Biochemist: The target is a VOC domain-containing protein from an unclassified Sphingobium.

Target sequence: MVQAKFAFIKLIVGDLAGEQRFYEQAFGFTERGRFETAAFDEVILGQDGVDVTLMLLCYTDGRPLPDARVHGPTGFATDDIEIAHAVCVAAGASAKGPVLVVEGGIKVALLDDPEGHEIELCQFG

Starting minibinder: GDLLEEMKELLEEVKKYGLKDEVEAMETFIAIYEKKLKKGMSKEEREIFSDALKMQIKRYREALEEKKQ

Computed backbone of the complex, before any changes:
Amino acid sequence: MVQAKFAFIKLIVGDLAGEQRFYEQAFGFTERGRFETAAFDEVILGQDGVDVTLMLLCYTDGRPLPDARVHGPTGFATDDIEIAHAVCVAAGASAKGPVLVVEGGIKVALLDDPEGHEIELCQFG
Amino acid sequence: GDLLEEMKELLEEVKKYGLKDEVEAMETFIAIYEKKLKKGMSKEEREIFSDALKMQIKRYREALEEKKQ
């Protein structure tokens, strides 16, 4: 039995409400929890039937916002990459290059969220 | 098609002002949209693409106006 499971990633954001609205609109996230501290505010976003969550964290103690591209993109699987891409763009994302067909016939596309956090859409079939 | 035509006209203006990242984003979306048009779209799918076009037209028109000032 695995002793630890992948549970979440965190994005450090400047506009917590705006980023939350983007992920809710683009990917159907809903708020599952919220923490407000002297150092940061944090929102936990989840999707129905998915155990892994996306957390958005906004510093409230004056720390500078880090570069949104410090890590690789957050990946989302879709059955229709063209539609998922359009939903993201309608929600406020910026397209970054074409839909590519990669090894195994998998389709991928990159976007930035409104603050520059990179998103990778993947269609496996 | 009035939104797609509007987007294409805006793209030609955006190209004139050296907004390279914006040009790439606009060209990428037009290509995706035209590919989906050839495959056919439901009413719901057409509304999604319409919303995406409206968002981009607003965004890039604002970017263009800022560059002109």
């Amino acid at each position: 039995m695995v002793q630890a499971k992948f549970a979440f990633i965190k994005l450090i954001v400047g506009d917590l409400a705006g980023e939350q609205r983007f992920y809710e609109q683009a990917f159907g996230f809903t708020e599952r929890g919220r923490f407000e501290t002297a150092a940061f505010d944090e929102v936990i976003l989840g999707q129905d039937g998915v155990d892994v969550t996306l957390m958005l964290l906004c510093y409230t103690d004056g720390r500078p916002l880090p570069d949104a591209r410090v890590h690789g993109p957050t990946g989302f699987a879709t059955d229709d990459i063209e539609i998922a891409h359009a939903v993201c763009v309608a929600a406020g994302a910026s397209a970054k290059g074409p839909v590519l067909v990669v090894e195994g016939g998998i389709k991928v596309a990159l976007l930035d969220d409104p603050e520059g956090h990179e998103i990778e859409l993947c269609q496996f079939g | 098609g009035d939104l797609l035509e509007e987007m294409k006209e805006l793209l030609e203006e955006v190209k004139k002002y050296g907004l390279k990242d914006e040009v790439e984003a606009m060209e990428t979306f037009i290509a995706i949209y035209e590919k989906k048009l050839k495959k056919g779209m439901s009413k719901e799918e057409r509304e999604i693409f319409s919303d995406a076009l409206k968002m981009q037209i607003k965004r890039y028109r604002e970017a263009l106006e800022e560059k002109k000032q």

Structural biologist: Every structure and outcome here is a prediction, and none rests on a measured affinity.

Biochemist: What does F29I+I32T+D51I do to the binder?

Structural biologist: Computed binding drops sharply, and no reliable bound structure emerges. In the starting binder's second helix, F29 rests on the target's A86 and V89, and I32 on its E82, H85 and V99. D51, in the third helix, only grazes target A90. Shrinking both packing residues may leave gaps, but the mutations can't be judged separately.

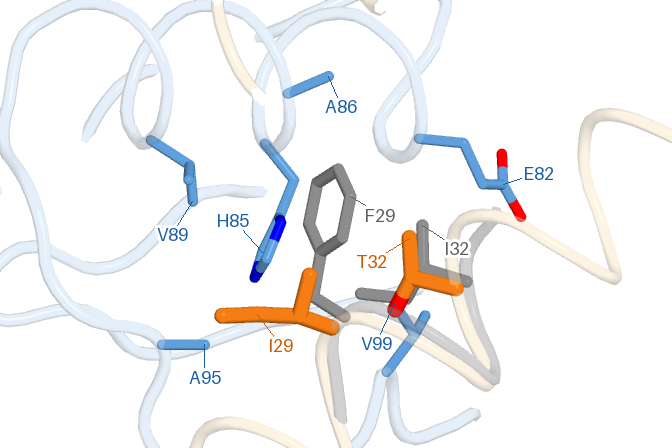
Binder I32T and F29I overlaid on the earlier pose near target E82, H85, A86 and V89, with old side chains gray, new ones orange and target residues blue. These views use one predicted model apiece and draw its polar contacts as dashes; the discussion ignores those that don't recur across predictions.

Biochemist: And E24Q+K39E, both in the second helix?

Structural biologist: Computed binding holds about level, so the starting design stays. Q24 sits against target G97, which E24 only brushed. E39 gives up the lysine's salt bridge to target E82, but also its proximity to the like-charged K107. Those effects may cancel.

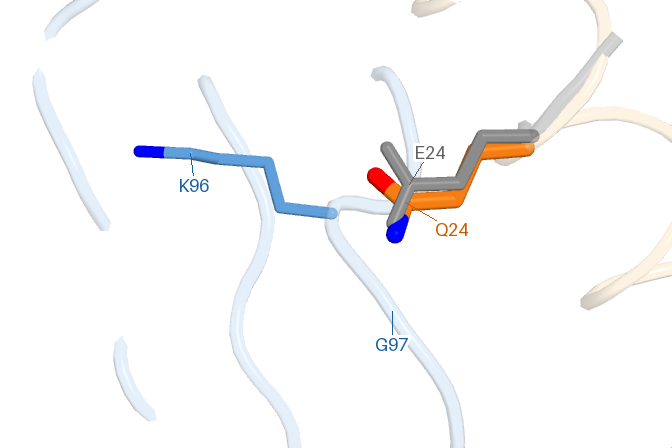
Binder E24Q beside target K96 and G97.

Biochemist: How about E6Q+K36R?

Structural biologist: Computed binding goes up, making this the best design so far. Binder K36 formed a salt bridge with target D80 and leaned on I83. R36 keeps these and also pairs with E82, as arginine's broad charged tip can span neighboring carboxylates. Binder T28 gains a hydrogen bond to the backbone of target G97. Position 6 stays clear of the target, so the arginine is the likelier cause, though it isn't isolated.

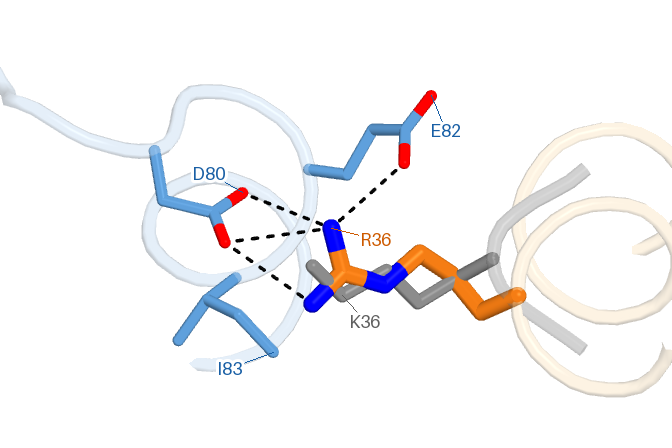
Binder K36R with target D80, E82 and I83.

Biochemist: Carrying those forward, what happens with T28N+I48F?

Structural biologist: There is a large fall in computed binding, with no dependable pose. Binder T28 lay against target A95 and G97, while I48, in the third helix, covered A86 and V87. Asparagine is more polar and phenylalanine bulkier, and either could spoil a close fit.

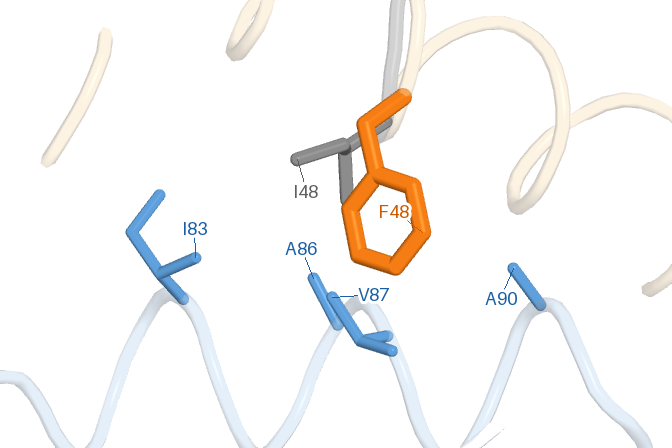
Binder I48F overlaid on the earlier pose near target I83, A86, V87 and A90.

Biochemist: What about E45D+F49L in the third helix?

Structural biologist: Computed binding goes down. Like the glutamate, D45 touches target I83 and sits near the like-charged D80. The smaller L49 contacts I83 in place of A86. Binder F29 and A52 both lose target V89, and T28 loses its hydrogen bond, suggesting that the helices settle differently.

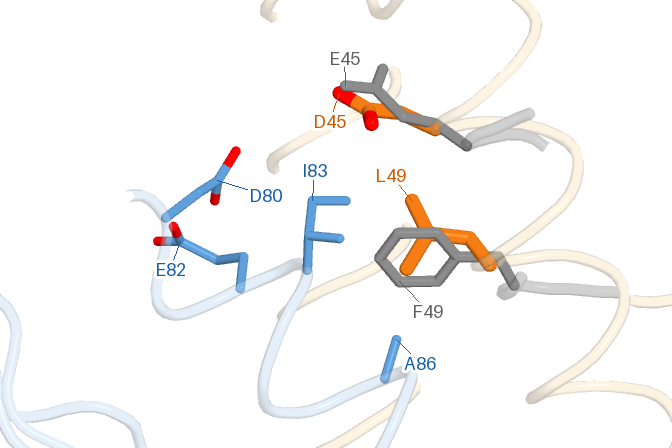
Binder F49L and E45D near target D80, E82, I83 and A86.

Biochemist: How does F29M+I32L+R36K fare?

Structural biologist: It lowers computed binding. Binder K36 lacks the arginine's salt bridge to target E82, and M29 keeps V89 but leaves A86. L32 reaches the same residues as the isoleucine. This fits a preference for arginine at 36, without proving it.

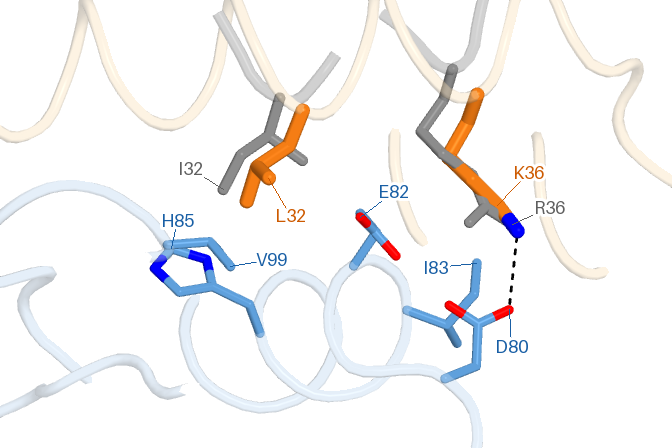
Binder R36K and I32L with target D80, E82, I83, H85 and V99.

Biochemist: And A25K+K35A+F49H?

Structural biologist: Computed binding plunges, and the binder can't be placed with confidence. Its A25 sat against target A95, perhaps with little room for lysine. K35A removes a salt bridge to target E82, and F49H puts a polar ring where phenylalanine met A86. Any of these could contribute.

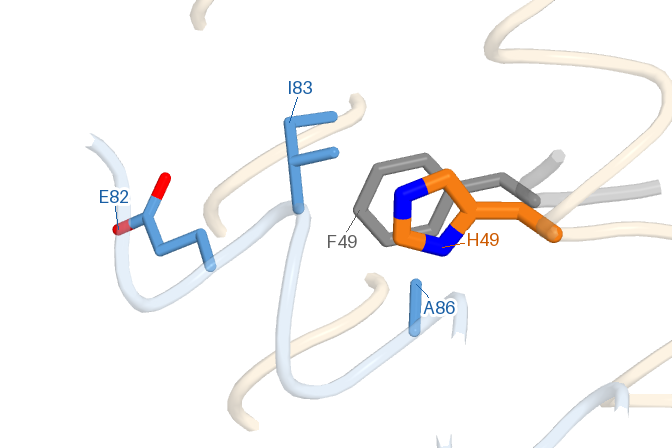
Binder F49H near target E82, I83 and A86.

Biochemist: What does E24L do by itself?

Structural biologist: Computed binding rises, and this becomes the best design so far. Binder E24 touched G97 in a target loop, whereas L24 lies against both K96 and G97. Leucine probably covers the backbone and lysine's hydrocarbon stem without the cost of shielding a charge from water. The gain comes even though binder T28 loses its hydrogen bond and I32 leaves target V99.

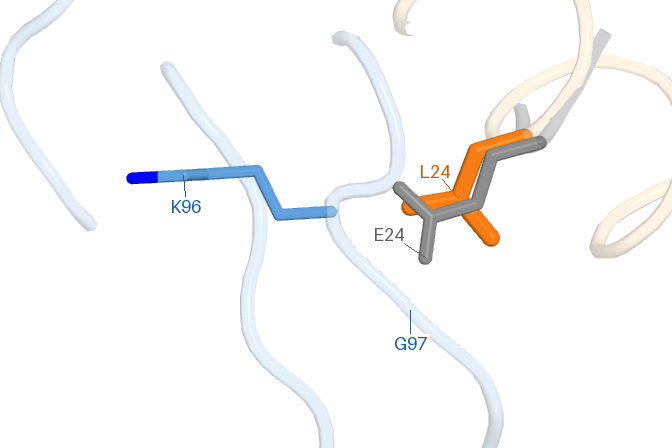
Binder E24L against target K96 and G97.

Biochemist: With L24 kept, how does A52S+R59Q compare?

Structural biologist: Computed binding goes down steeply. Binder R59, in the third helix, hydrogen-bonded to target S94 and the backbone of G92 and A93. The shorter Q59 scarcely reaches that loop. S52 brings a hydroxyl into a nonpolar patch, keeping target A90 and trading V89 for A86. The lost hydrogen bonds are a plausible cause, but serine may share responsibility.

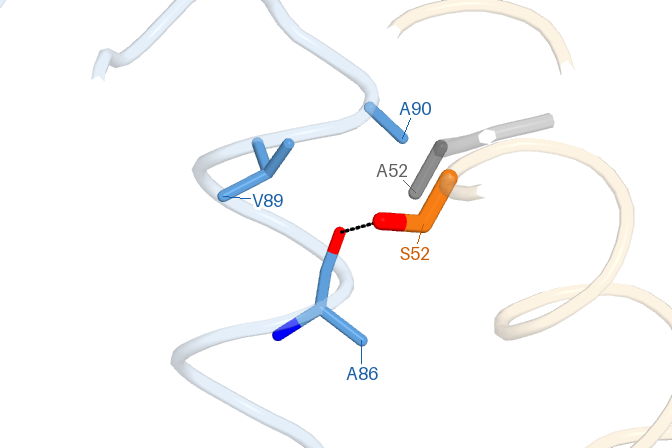
Binder A52S facing target A86, V89 and A90.

Biochemist: What comes of L24D+T28S+R36N?

Structural biologist: A decline in computed binding. Binder D24 has no lasting hold on the target. N36 hydrogen-bonds to target E82, but the salt bridges at that position and the contact with I83 are gone. S28 restores the hydrogen bond to target G97, which apparently can't compensate.

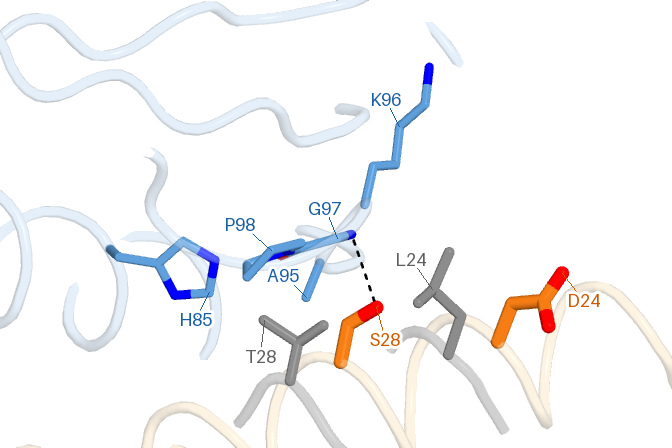
Binder T28S and L24D near target A95, K96, G97 and P98.

Biochemist: And I32L alone?

Structural biologist: Computed binding is essentially unchanged, so I32 stays. Both side chains rest on target E82 and H85, which suggests that either branching pattern fits in this setting.

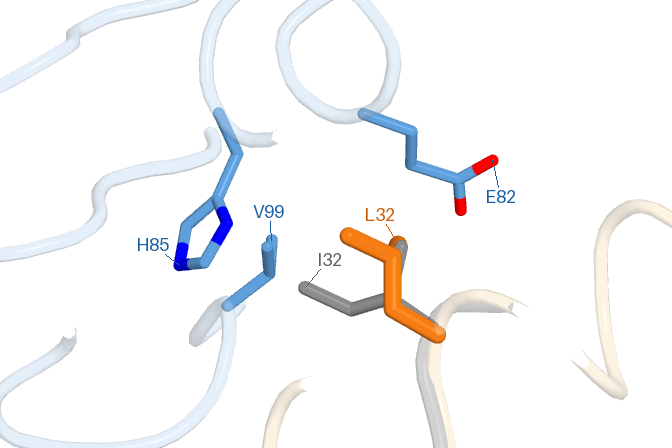
Binder I32L with target E82, H85 and V99.

Biochemist: What about V23A+F29L+D51A?

Structural biologist: Computed binding goes up, giving a new best design so far. The contacts don't readily explain it. Binder position 23 stays off the target, 51 still only skims A90, and L29 just brushes H85 and V89, where phenylalanine sat firmly on A86 and V89. Binder F49 gains target I83 and A52 gains A86, while L24 loses K96 and T28 loses A95. Perhaps the third helix seats better, or alanine stabilizes the helices.

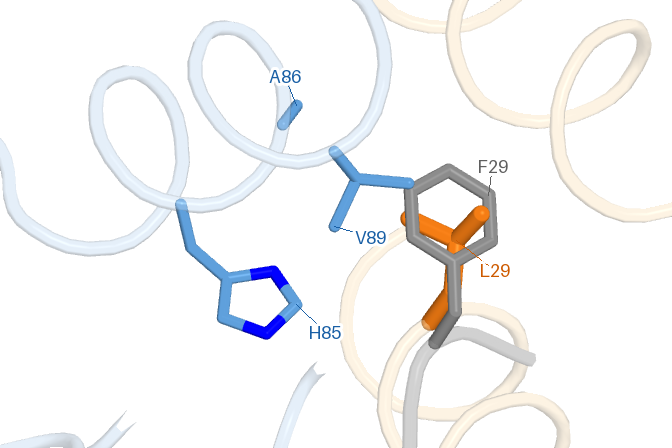
Binder F29L near target H85, A86 and V89.

Biochemist: Building on that design, what does L29Q+F49L+A52W do?

Structural biologist: Computed binding collapses, leaving no trustworthy pose. Binder A52 nestled among target A86, V89 and A90, where tryptophan probably can't fit. The variant also makes position 29 polar and removes the ring that covered target I83 and A86, so crowding is only one candidate.

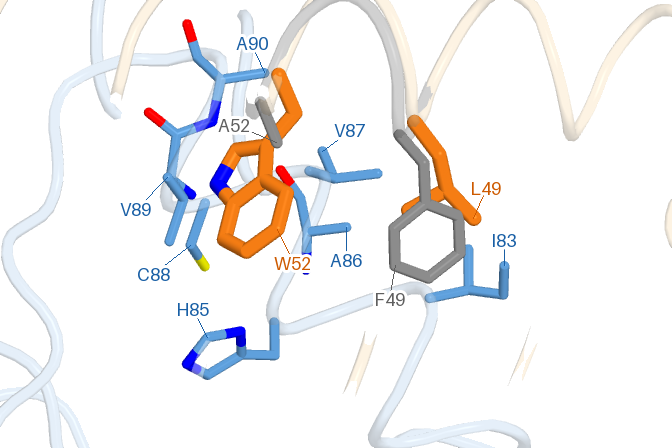
Binder A52W and F49L overlaid on the earlier pose near target I83, A86, V89 and A90.

Biochemist: And M55I+Q56M, in the third helix?

Structural biologist: Computed binding falls a long way, and the pose shifts. Binder position 55 moves from target A90 to Q25, and M56 adds A90 to the glutamine's contact with V89. Meanwhile binder L24, A25 and T28 lose target G97, A95 and P98, respectively. The new nonpolar contacts seem to come at the expense of that loop.

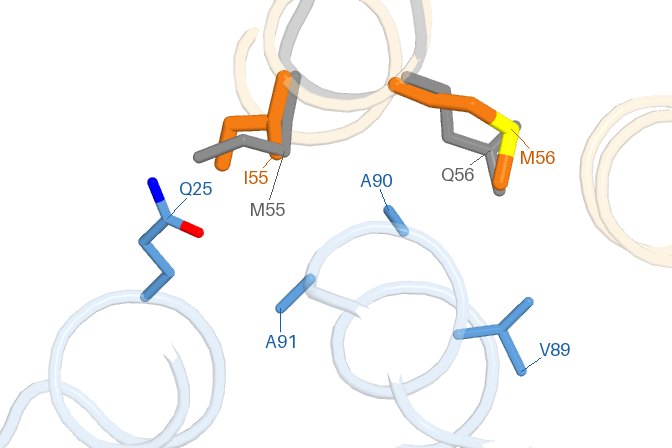
Binder M55I and Q56M near target Q25, V89 and A90, with the old binder overlaid on the new pose.

Biochemist: How does Y17W+I32L+M41R turn out?

Structural biologist: Computed binding is much lower. R41, in a binder loop, gains a salt bridge to target D80, L32 adds V99, and binder Y33 hydrogen-bonds to H85. W17, in the first helix, stays off the target. Yet binder L24 and A25 again lose the target loop, and K35 no longer lies against E82. Since I32L was tolerated earlier, the other mutations may disturb how the binder's helices pack.

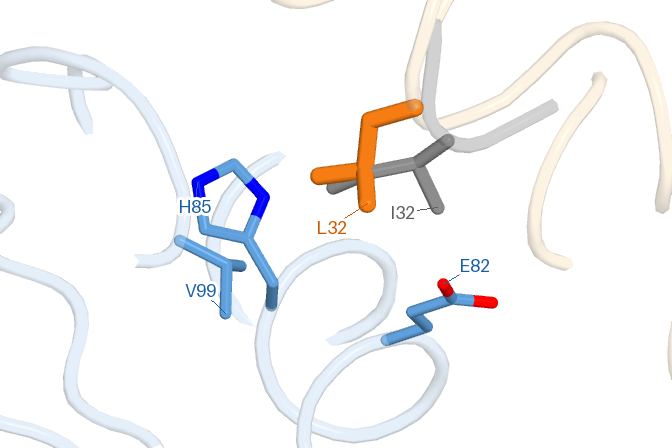
Binder I32L beside target E82, H85 and V99.

Biochemist: What about M55I on its own?

Structural biologist: Computed binding hardly moves, and M55 is kept. The isoleucine touches target V89 instead of A90. That points to Q56M, alone or combined with M55I, as the source of the earlier drop.

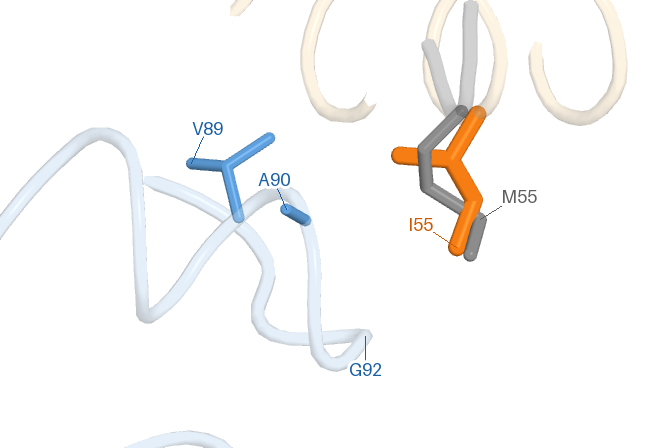
Binder M55I near target V89, A90 and G92.

Biochemist: And I32L+F49L?

Structural biologist: Computed binding goes down sharply. Binder L32 keeps target E82 but loses H85, and L49 keeps A86 but loses I83. Binder T28 also slips off target P98. I32L alone was neutral, though before position 29 became leucine, and every variant replacing F49 does worse. The ring probably matters, although it is never changed alone.

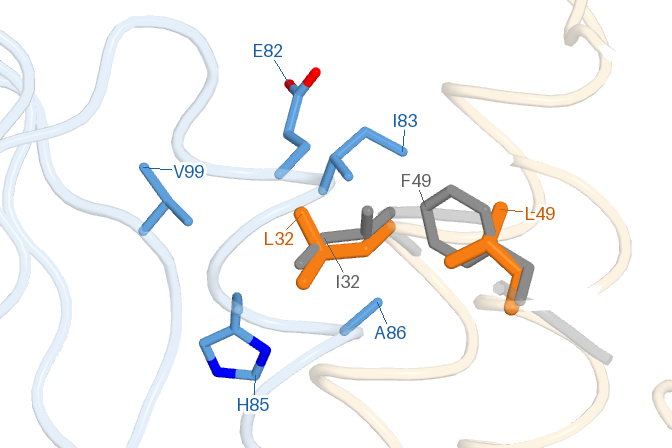
Binder I32L and F49L with target E82, I83, H85 and A86.

Biochemist: Which design is best overall?

Structural biologist: The one carrying E6Q+V23A+E24L+F29L+K36R+D51A. Its computed binding is far above the starting design's, and its interface is predicted with confidence.

Final sequence: GDLLEQMKELLEEVKKYGLKDEALAMETLIAIYEKRLKKGMSKEEREIFSAALKMQIKRYREALEEKKQ

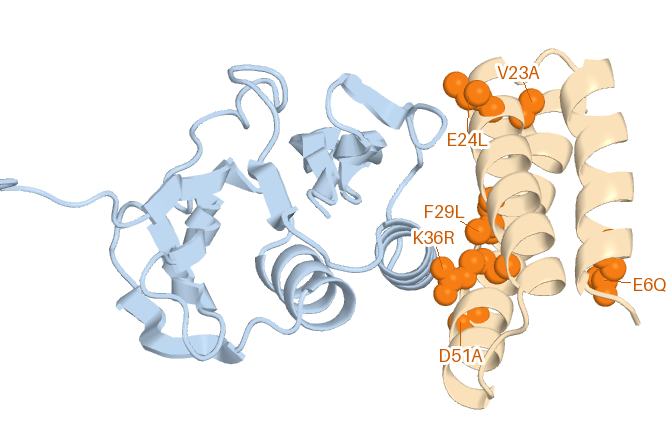
The final complex, with the target pale blue, the binder pale orange and side chains that differ from the start as orange spheres.

Biochemist: So what does this target want from a binder?

Structural biologist: The predictions favor two helices covering the target's helix from E82 to A90 and the loop after it. At the acidic end, they favor binder R36 pairing with target D80 and E82, supported by K35. The middle suits nonpolar side chains: isoleucine at binder 32 and 48, phenylalanine at 49 and a small alanine at 52, with glutamine retained at 56 beside target V89.

Along the target loop, they favor binder R59 for hydrogen bonds to G92, A93 and S94, with compact A25 and T28 further along. Leucine over glutamate at binder 24 is the only gain traced to a single mutation. Binder 55 accepts methionine or isoleucine, and 29 needn't be aromatic.

The predictions argue against bulk at binder 25, 48 or 52, polar groups in the nonpolar middle, replacing F49, shortening R36 or R59, and new contacts that cost the hold on the target loop. Those cautions come from combined mutations, so each is an inference.